Researcher: The target is a cysteine-rich CPCC domain-containing protein from Bacillales: MKYTCQCCGYKTLREGTRDSYDICKVCFWEDDLVQNEDPDFEGGANEVSLRQAQRNFKLFGVSEMIYKNNVVKPVVGGYAKDKNFNPL

The starting nanobody, numbered sequentially along its chain, is: QVQLVETGGGLVQPGGSLRLSCTASGFDFDNSRMHWVRQAPGKGLEWLSSIRPGGVGISYADSVKGRFTISRDNAKNTLYLQMNSLQPDDTAVYFCARMPYPFRPSENDYWGQGTQVTVSS

Predicted starting complex, target first:
């Protein structure tokens, strides 16, 4: 079962536990409990906040531009968008 | 079966350099954040550095910043730590690990057996 990435809304995460720090292959967001619960928190597993990462993904297809070459397009990876995803 | 195997430790004089290697197998190394951690004799674990997939997102503990350099080669499933300007306080067993950030024990942790670094004055 794949779980929804909180940054991009694609079902890319293999583990739903908050301690796994699974990394989304579509946008490169690392699933960090602190940053998920406080979307303006910077400097966790991800340098940018969740809110900033969502803006970056909308504009550039990646959570941070430094990682633009570390991601795959959703169709290439076979990842489905969560229809209930509600961005910040 | 997950394996992390550290090599490259040894005895060096103060001011010397060593390069540690950690070869990984049995998990998705290419998509894992990796860490170096050390344990000095009679002390607790000290986190040193981490690196994200693609060789980016690098961070260091203040105690080693400027002297140690973390890197990785995904084609070889290998994590590296270049250690320069070594001092007696750097004497420890050095471990590579795949674990959550910030540093805390987890059931998803993978650790190597460690390699001994001894800096004798």

Modeller: All structures and binding outcomes here are predictions, with no measurements behind them.

Researcher: Might a binder with Tyr101 to Arg and Asn108 to Val, both in CDR3, be expected to bind more poorly?

Modeller: Yes, far poorer binding is expected. Tyr101 only grazes target Gly44 and Ala45, and Asn108 target Glu15 and Thr17. The mutant cannot be placed reliably, and such faint contacts don't explain why.

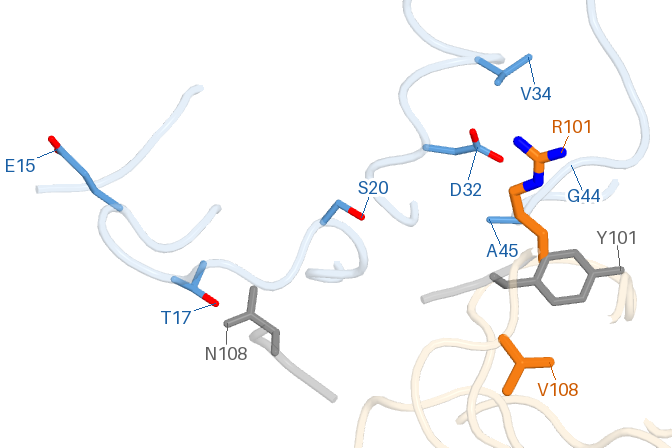
Tyr101 to Arg and Asn108 to Val near target Glu15, Thr17, Gly44 and Ala45, with old side chains gray, new ones orange and target residues blue. Dashes in these pictures mark polar contacts in a single prediction; the text follows the consensus of the predictions, so the two can differ.

Researcher: Following Gly57 to Trp in CDR2 and Pro102 to Trp in CDR3, how does binding compare with the baseline?

Modeller: It is predicted to be far worse, with no dependable binding arrangement. Gly57 brushes target Tyr67, and Pro102 has no lasting partner. Two bulky rings may crowd the interface or reshape the loops.

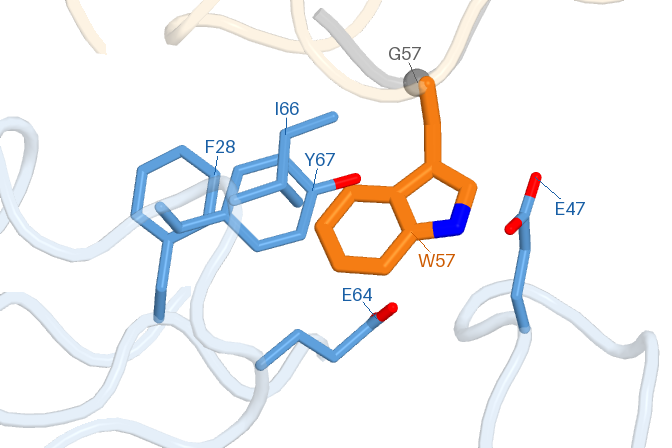
Gly57 to Trp, overlaid on the earlier design's pose, near target Glu47, Ile66 and Tyr67.

Researcher: Does Arg52 to Tyr in CDR2, with Asn108 to Thr, bring stronger binding?

Modeller: No, predicted binding weakens greatly, and the pose becomes uncertain. Arg52 lies against target Phe28 and Tyr67, hydrogen-bonds to Tyr67 and the Phe28 backbone, and forms a salt bridge with target Glu30. A stiff, neutral ring may be a poor substitute for that flexible, positive chain, though Thr108 could contribute.

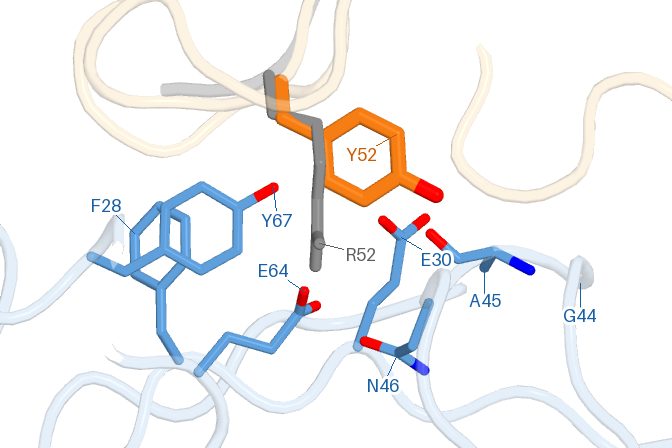
Arg52 to Tyr, overlaid on the earlier design's pose, near target Phe28, Glu30 and Tyr67.

Researcher: Does the mutant with Gly57 to Met and Tyr101 to Phe retain less affinity?

Modeller: Yes, it is predicted to retain far less, and no convincing complex emerges. Both original residues touch the target only lightly. Position 57 may need glycine's small size or backbone freedom, but this pair alone cannot show that.

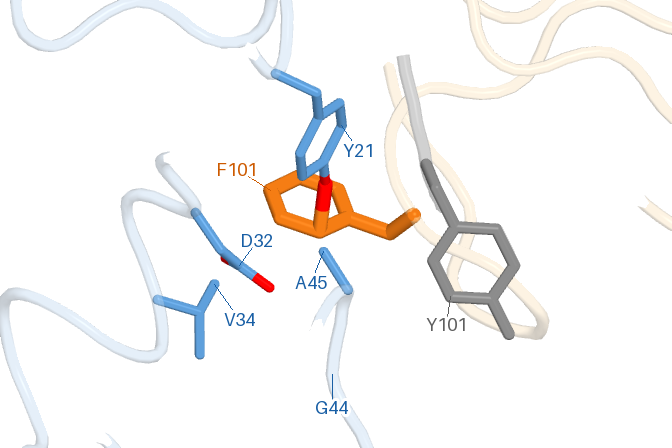
Tyr101 to Phe near target Gly44 and Ala45.

Researcher: Might Asn31 to Ser in CDR1, with Arg52 to Lys, be expected to weaken binding?

Modeller: No, this mutant should bind better, and it becomes the baseline. Asn31 rests on target Lys25 and hydrogen-bonds to the target's Ile23 backbone, whereas Ser31 makes just a backbone-to-backbone bond with Ile23. Lys52 gives up arginine's links to target Glu30 and the Phe28 backbone, but lies along Ile23, Phe28 and Tyr67, still hydrogen-bonding to Tyr67. Its slim hydrocarbon stem may suit that hydrophobic patch, though either change could supply the gain.

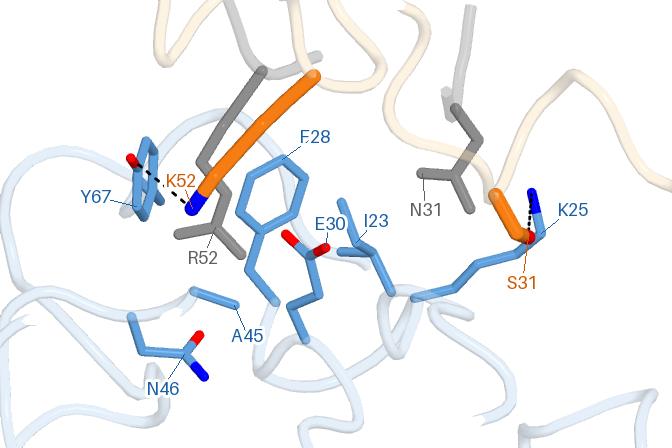
Arg52 to Lys and Asn31 to Ser near target Ile23, Lys25, Phe28 and Tyr67.

Researcher: Following Pro102 to Ile, how does the binder compare with this new baseline?

Modeller: It is predicted to bind worse. Pro102 now sits against target Gly44, while isoleucine finds no stable contact. Binder Tyr101 gains packing, but binder Arg33 loses its packing on target Glu30 and its bond to the Ala45 backbone. Proline's ring may hold CDR3 in a useful shape.

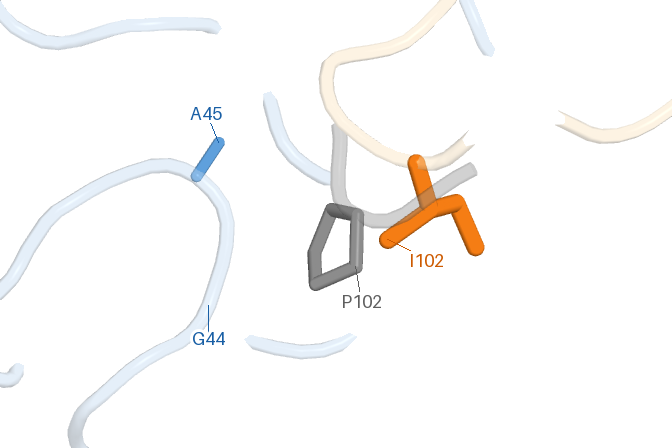
Pro102 to Ile near target Gly44 and Ala45.

Researcher: Does Ser31 to Asn, with Ser106 to Gly in CDR3, strengthen binding?

Modeller: No, modelled binding weakens sharply. Asn31 keeps the backbone bond to target Ile23 and touches Lys25 again, while Gly106 loses serine's hydrogen bond to target Tyr21. That lost bond may matter, but its effect isn't separated from the reversal at 31.

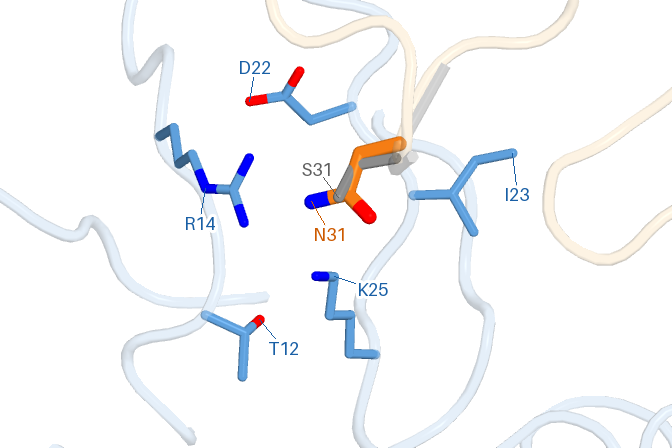
Ser31 to Asn near target Ile23 and Lys25.

Researcher: Does the Pro100 to Gly mutant, in CDR3, retain less affinity?

Modeller: No, it is predicted to hold more, and the change is carried forward. Proline's packing against target Tyr21 dwindles to a light touch, but salt bridges appear between binder Asp28 and target Lys25, and between binder Arg104 and target Asp32. A freer backbone may let the binder settle into these pairings.

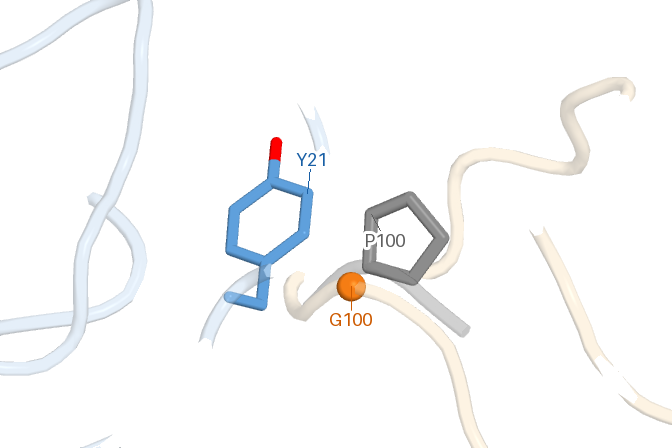
Pro100 to Gly beside target Tyr21.

Researcher: Might Ser32 to His in CDR1, with Tyr101 to Phe, be expected to give poorer binding?

Modeller: No, binding should improve, and both changes join the baseline. Ser32 has no consistent partner, whereas His32 hydrogen-bonds to target Glu15 and leans on Asp22. Phe101 keeps tyrosine's backbone bond to target Ala45, while binder Arg98 loses a bond to the target's Ser20 backbone. Histidine's longer reach toward acidic residues is a plausible reason, but neither change is tested alone.

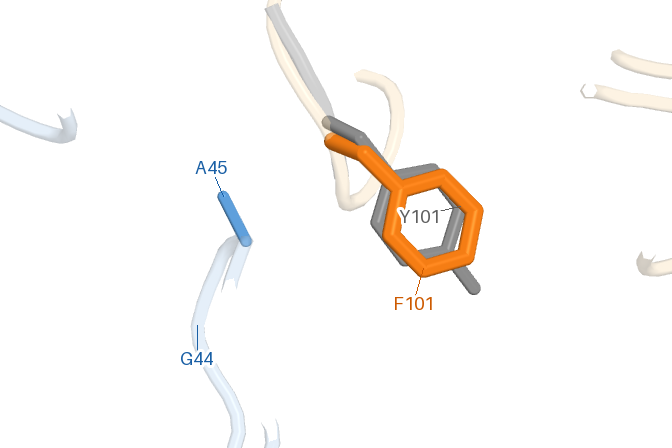
Tyr101 to Phe beside target Gly44 and Ala45.

Researcher: Following Gly57 to Phe, with Arg98 to Lys in CDR3, how does binding compare?

Modeller: It is computed to be far worse. Lys98 preserves the salt bridge to target Glu15. Phe57 reaches target Glu47, but packing is lost between binder Arg33 and target Glu30, and between binder Lys52 and target Tyr67. Along with the Trp and Met mutants, this suggests that bulk at 57 disturbs the fit, although each carries a second change.

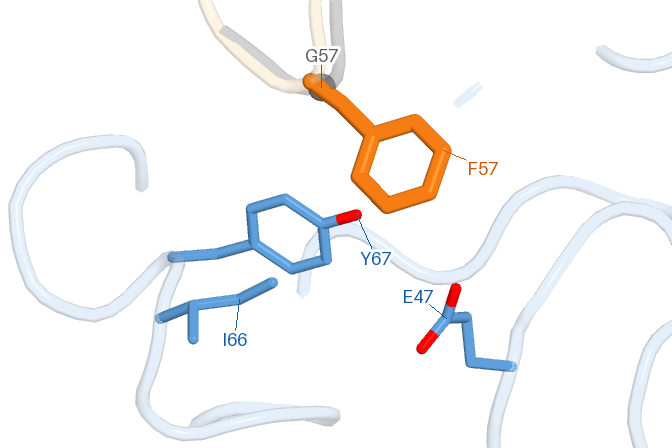
Gly57 to Phe near target Glu47, Ile66 and Tyr67.

Researcher: Does Arg33 to Glu in CDR1, with Arg98 to Asn, bring stronger binding?

Modeller: No, predicted binding falls steeply, leaving no trustworthy pose. Arg33 packs and pairs with target Glu30 and hydrogen-bonds to the Ala45 backbone, while Arg98 pairs with target Glu15. Both positive charges disappear, and the new glutamate probably repels Glu30.

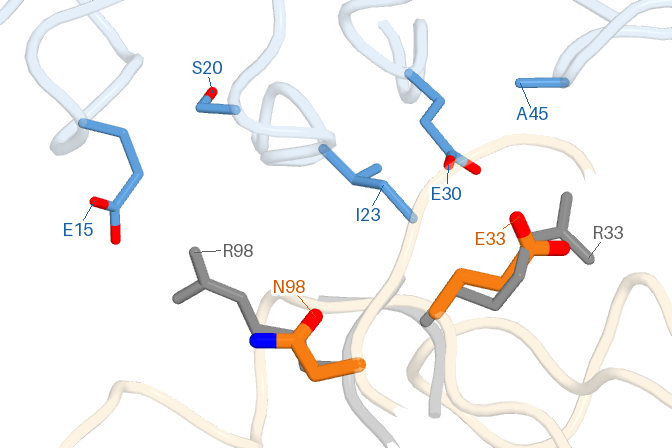
Arg33 to Glu and Arg98 to Asn near target Glu15, Glu30 and Ala45.

Researcher: Does the mutant with Asp28 to Glu and Arg33 to His, both in CDR1, retain less affinity?

Modeller: Yes, far less is expected, and its placement is unresolved. Asp28 forms salt bridges with target Arg14 and Lys25, and glutamate at least keeps the charge. Histidine is shorter than arginine and mostly neutral, so I suspect it fails to pair with target Glu30.

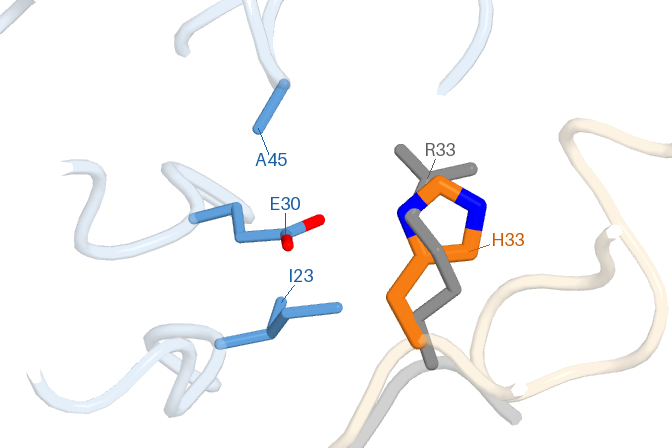
Arg33 to His near target Ile23, Glu30 and Ala45.

Researcher: Might Arg33 to Asn alone be expected to weaken binding?

Modeller: Yes, much poorer binding is expected. Asn33 makes a hydrogen bond to target Glu30, but the salt bridge, packing and bond to target Ala45 are gone. Binder Lys52 also loses its packing on target Ile23 and its bond to Tyr67. This isolates position 33, which seems to need arginine's reach and charge.

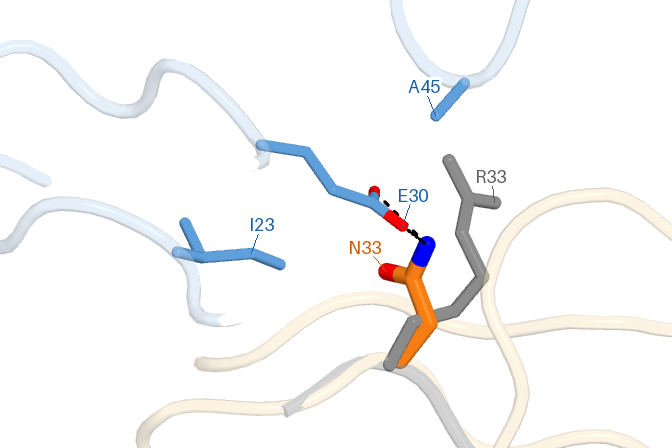
Arg33 to Asn near target Ile23, Glu30 and Ala45.

Researcher: Following Ser31 to Trp, how does the binder compare with the baseline?

Modeller: It should bind worse. Tryptophan spreads over target Ile23, Lys25 and Phe28, but loses the backbone bond to Ile23, and binder His32 loses its bond to target Glu15. The large ring may displace CDR1, costing more than the added packing returns.

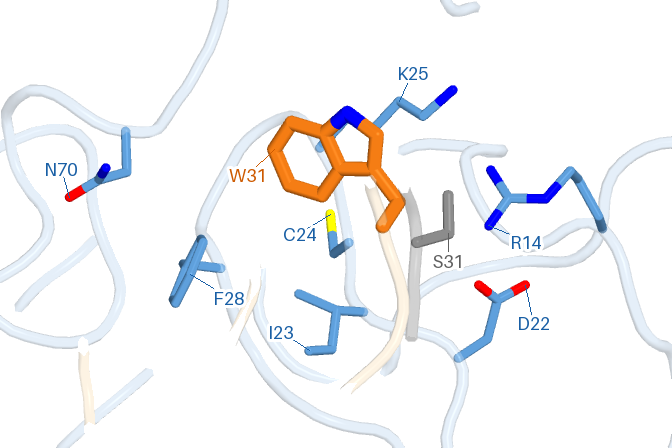
Ser31 to Trp near target Ile23, Lys25 and Phe28.

Researcher: Does Val56 to His, in CDR2, strengthen binding?

Modeller: No, predicted binding weakens. Valine nestles against target Phe28, Tyr67 and Asn70. Histidine keeps those, adding target Ile66 and a hydrogen bond to Asn70. However, binder Lys52 stops packing on Tyr67, and binder His32 loses its bond to target Glu15. A larger, polar ring may shift how the binder sits.

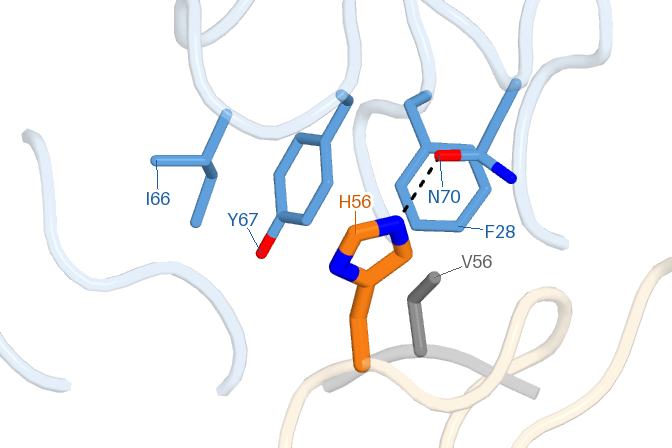
Val56 to His among target Phe28, Ile66, Tyr67 and Asn70.

Researcher: Does the mutant with Val56 to Pro and Arg98 to Lys retain less affinity?

Modeller: Yes, it is modelled to retain less. Pro56 meets target Ile66 and Tyr67 but leaves Phe28 and Asn70, while Lys98 still pairs with target Glu15. Poorer coverage of Phe28 may be responsible, although lysine could carry its own cost.

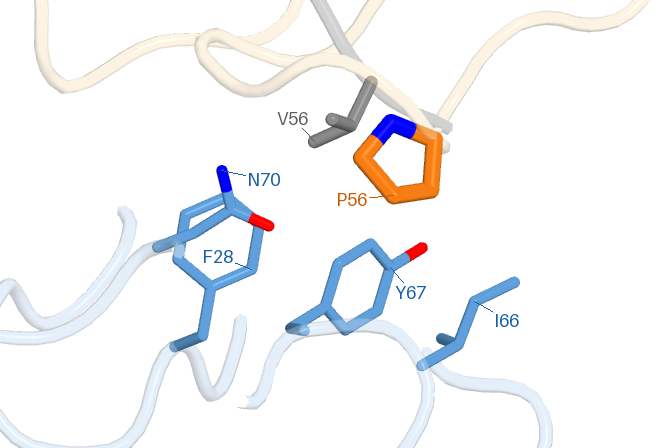
Val56 to Pro near target Phe28, Ile66, Tyr67 and Asn70.

Researcher: Might Arg33 to Phe with Phe101 to Met be expected to give poorer binding?

Modeller: Yes, it should be far poorer. Phe33 still rests against target Glu30, but its ring offers neither a salt bridge nor a hydrogen bond. Met101 trades the backbone bond to target Ala45 for packing on Gly44 and Ala45. Nonpolar contact apparently cannot replace these polar links.

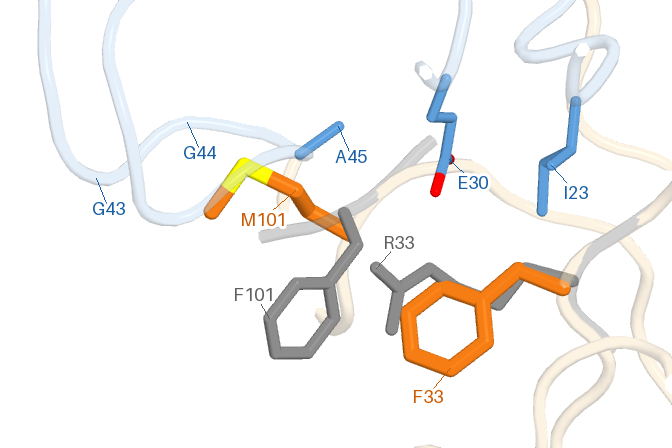
Phe101 to Met and Arg33 to Phe near target Glu30, Gly44 and Ala45.

Researcher: Following Met99 to Val and Asp109 to Ser, both in CDR3, how does binding compare?

Modeller: It is predicted to be comparable, so the baseline stays. Both original residues merely skim target Tyr21, and neither replacement holds a contact, so there is probably little to lose.

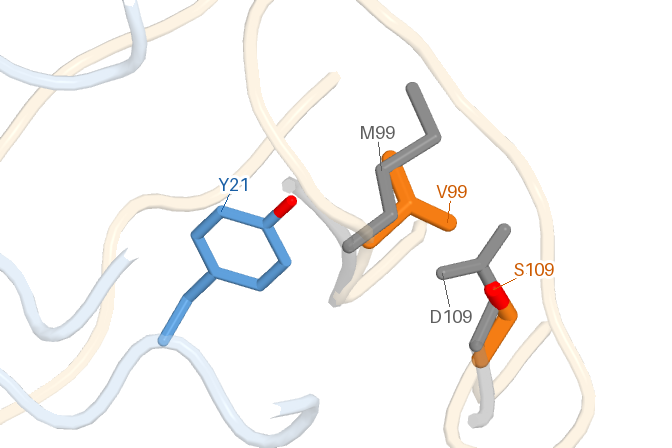
Met99 to Val and Asp109 to Ser near target Tyr21.

Researcher: Which design ranks best overall?

Modeller: The one carrying Asn31 to Ser, Ser32 to His, Arg52 to Lys, Pro100 to Gly and Tyr101 to Phe. It is predicted to bind far better than the start, with a confidently modelled interface. Its sequence is: QVQLVETGGGLVQPGGSLRLSCTASGFDFDSHRMHWVRQAPGKGLEWLSSIKPGGVGISYADSVKGRFTISRDNAKNTLYLQMNSLQPDDTAVYFCARMGFPFRPSENDYWGQGTQVTVSS

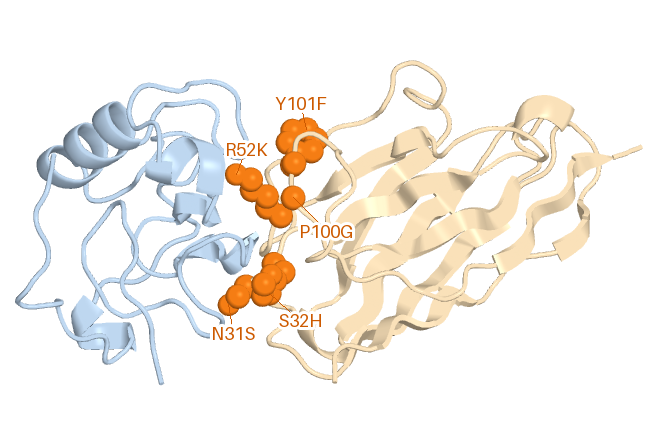
The whole final complex, with the target pale blue, the binder pale orange and side chains that differ from the start as orange spheres.

Researcher: What does this target want from a binder?

Modeller: The predictions favor complementary charges, most clearly binder Arg33 against target Glu30. In the best design, binder Arg98 and His32 also engage target Glu15, binder Asp28 pairs with target Arg14 and Lys25, and binder Asp30 joins it at Lys25.

They also favor modest-sized side chains over the target's Ile23, Phe28 and Tyr67 patch, supplied by binder Lys52, Pro53 and Val56, with a small Ser31 bonding backbone to backbone alongside. In CDR3, they favor flexible Gly100, a backbone bond from Phe101 to target Ala45, and rigid Pro102 against target Gly44.

They argue against replacing binder Arg33 or Pro102, against bulky rings at 31 or 56, and, less certainly, against enlarging Gly57. Extra contact at one position can come with weaker predicted binding when interactions elsewhere are lost.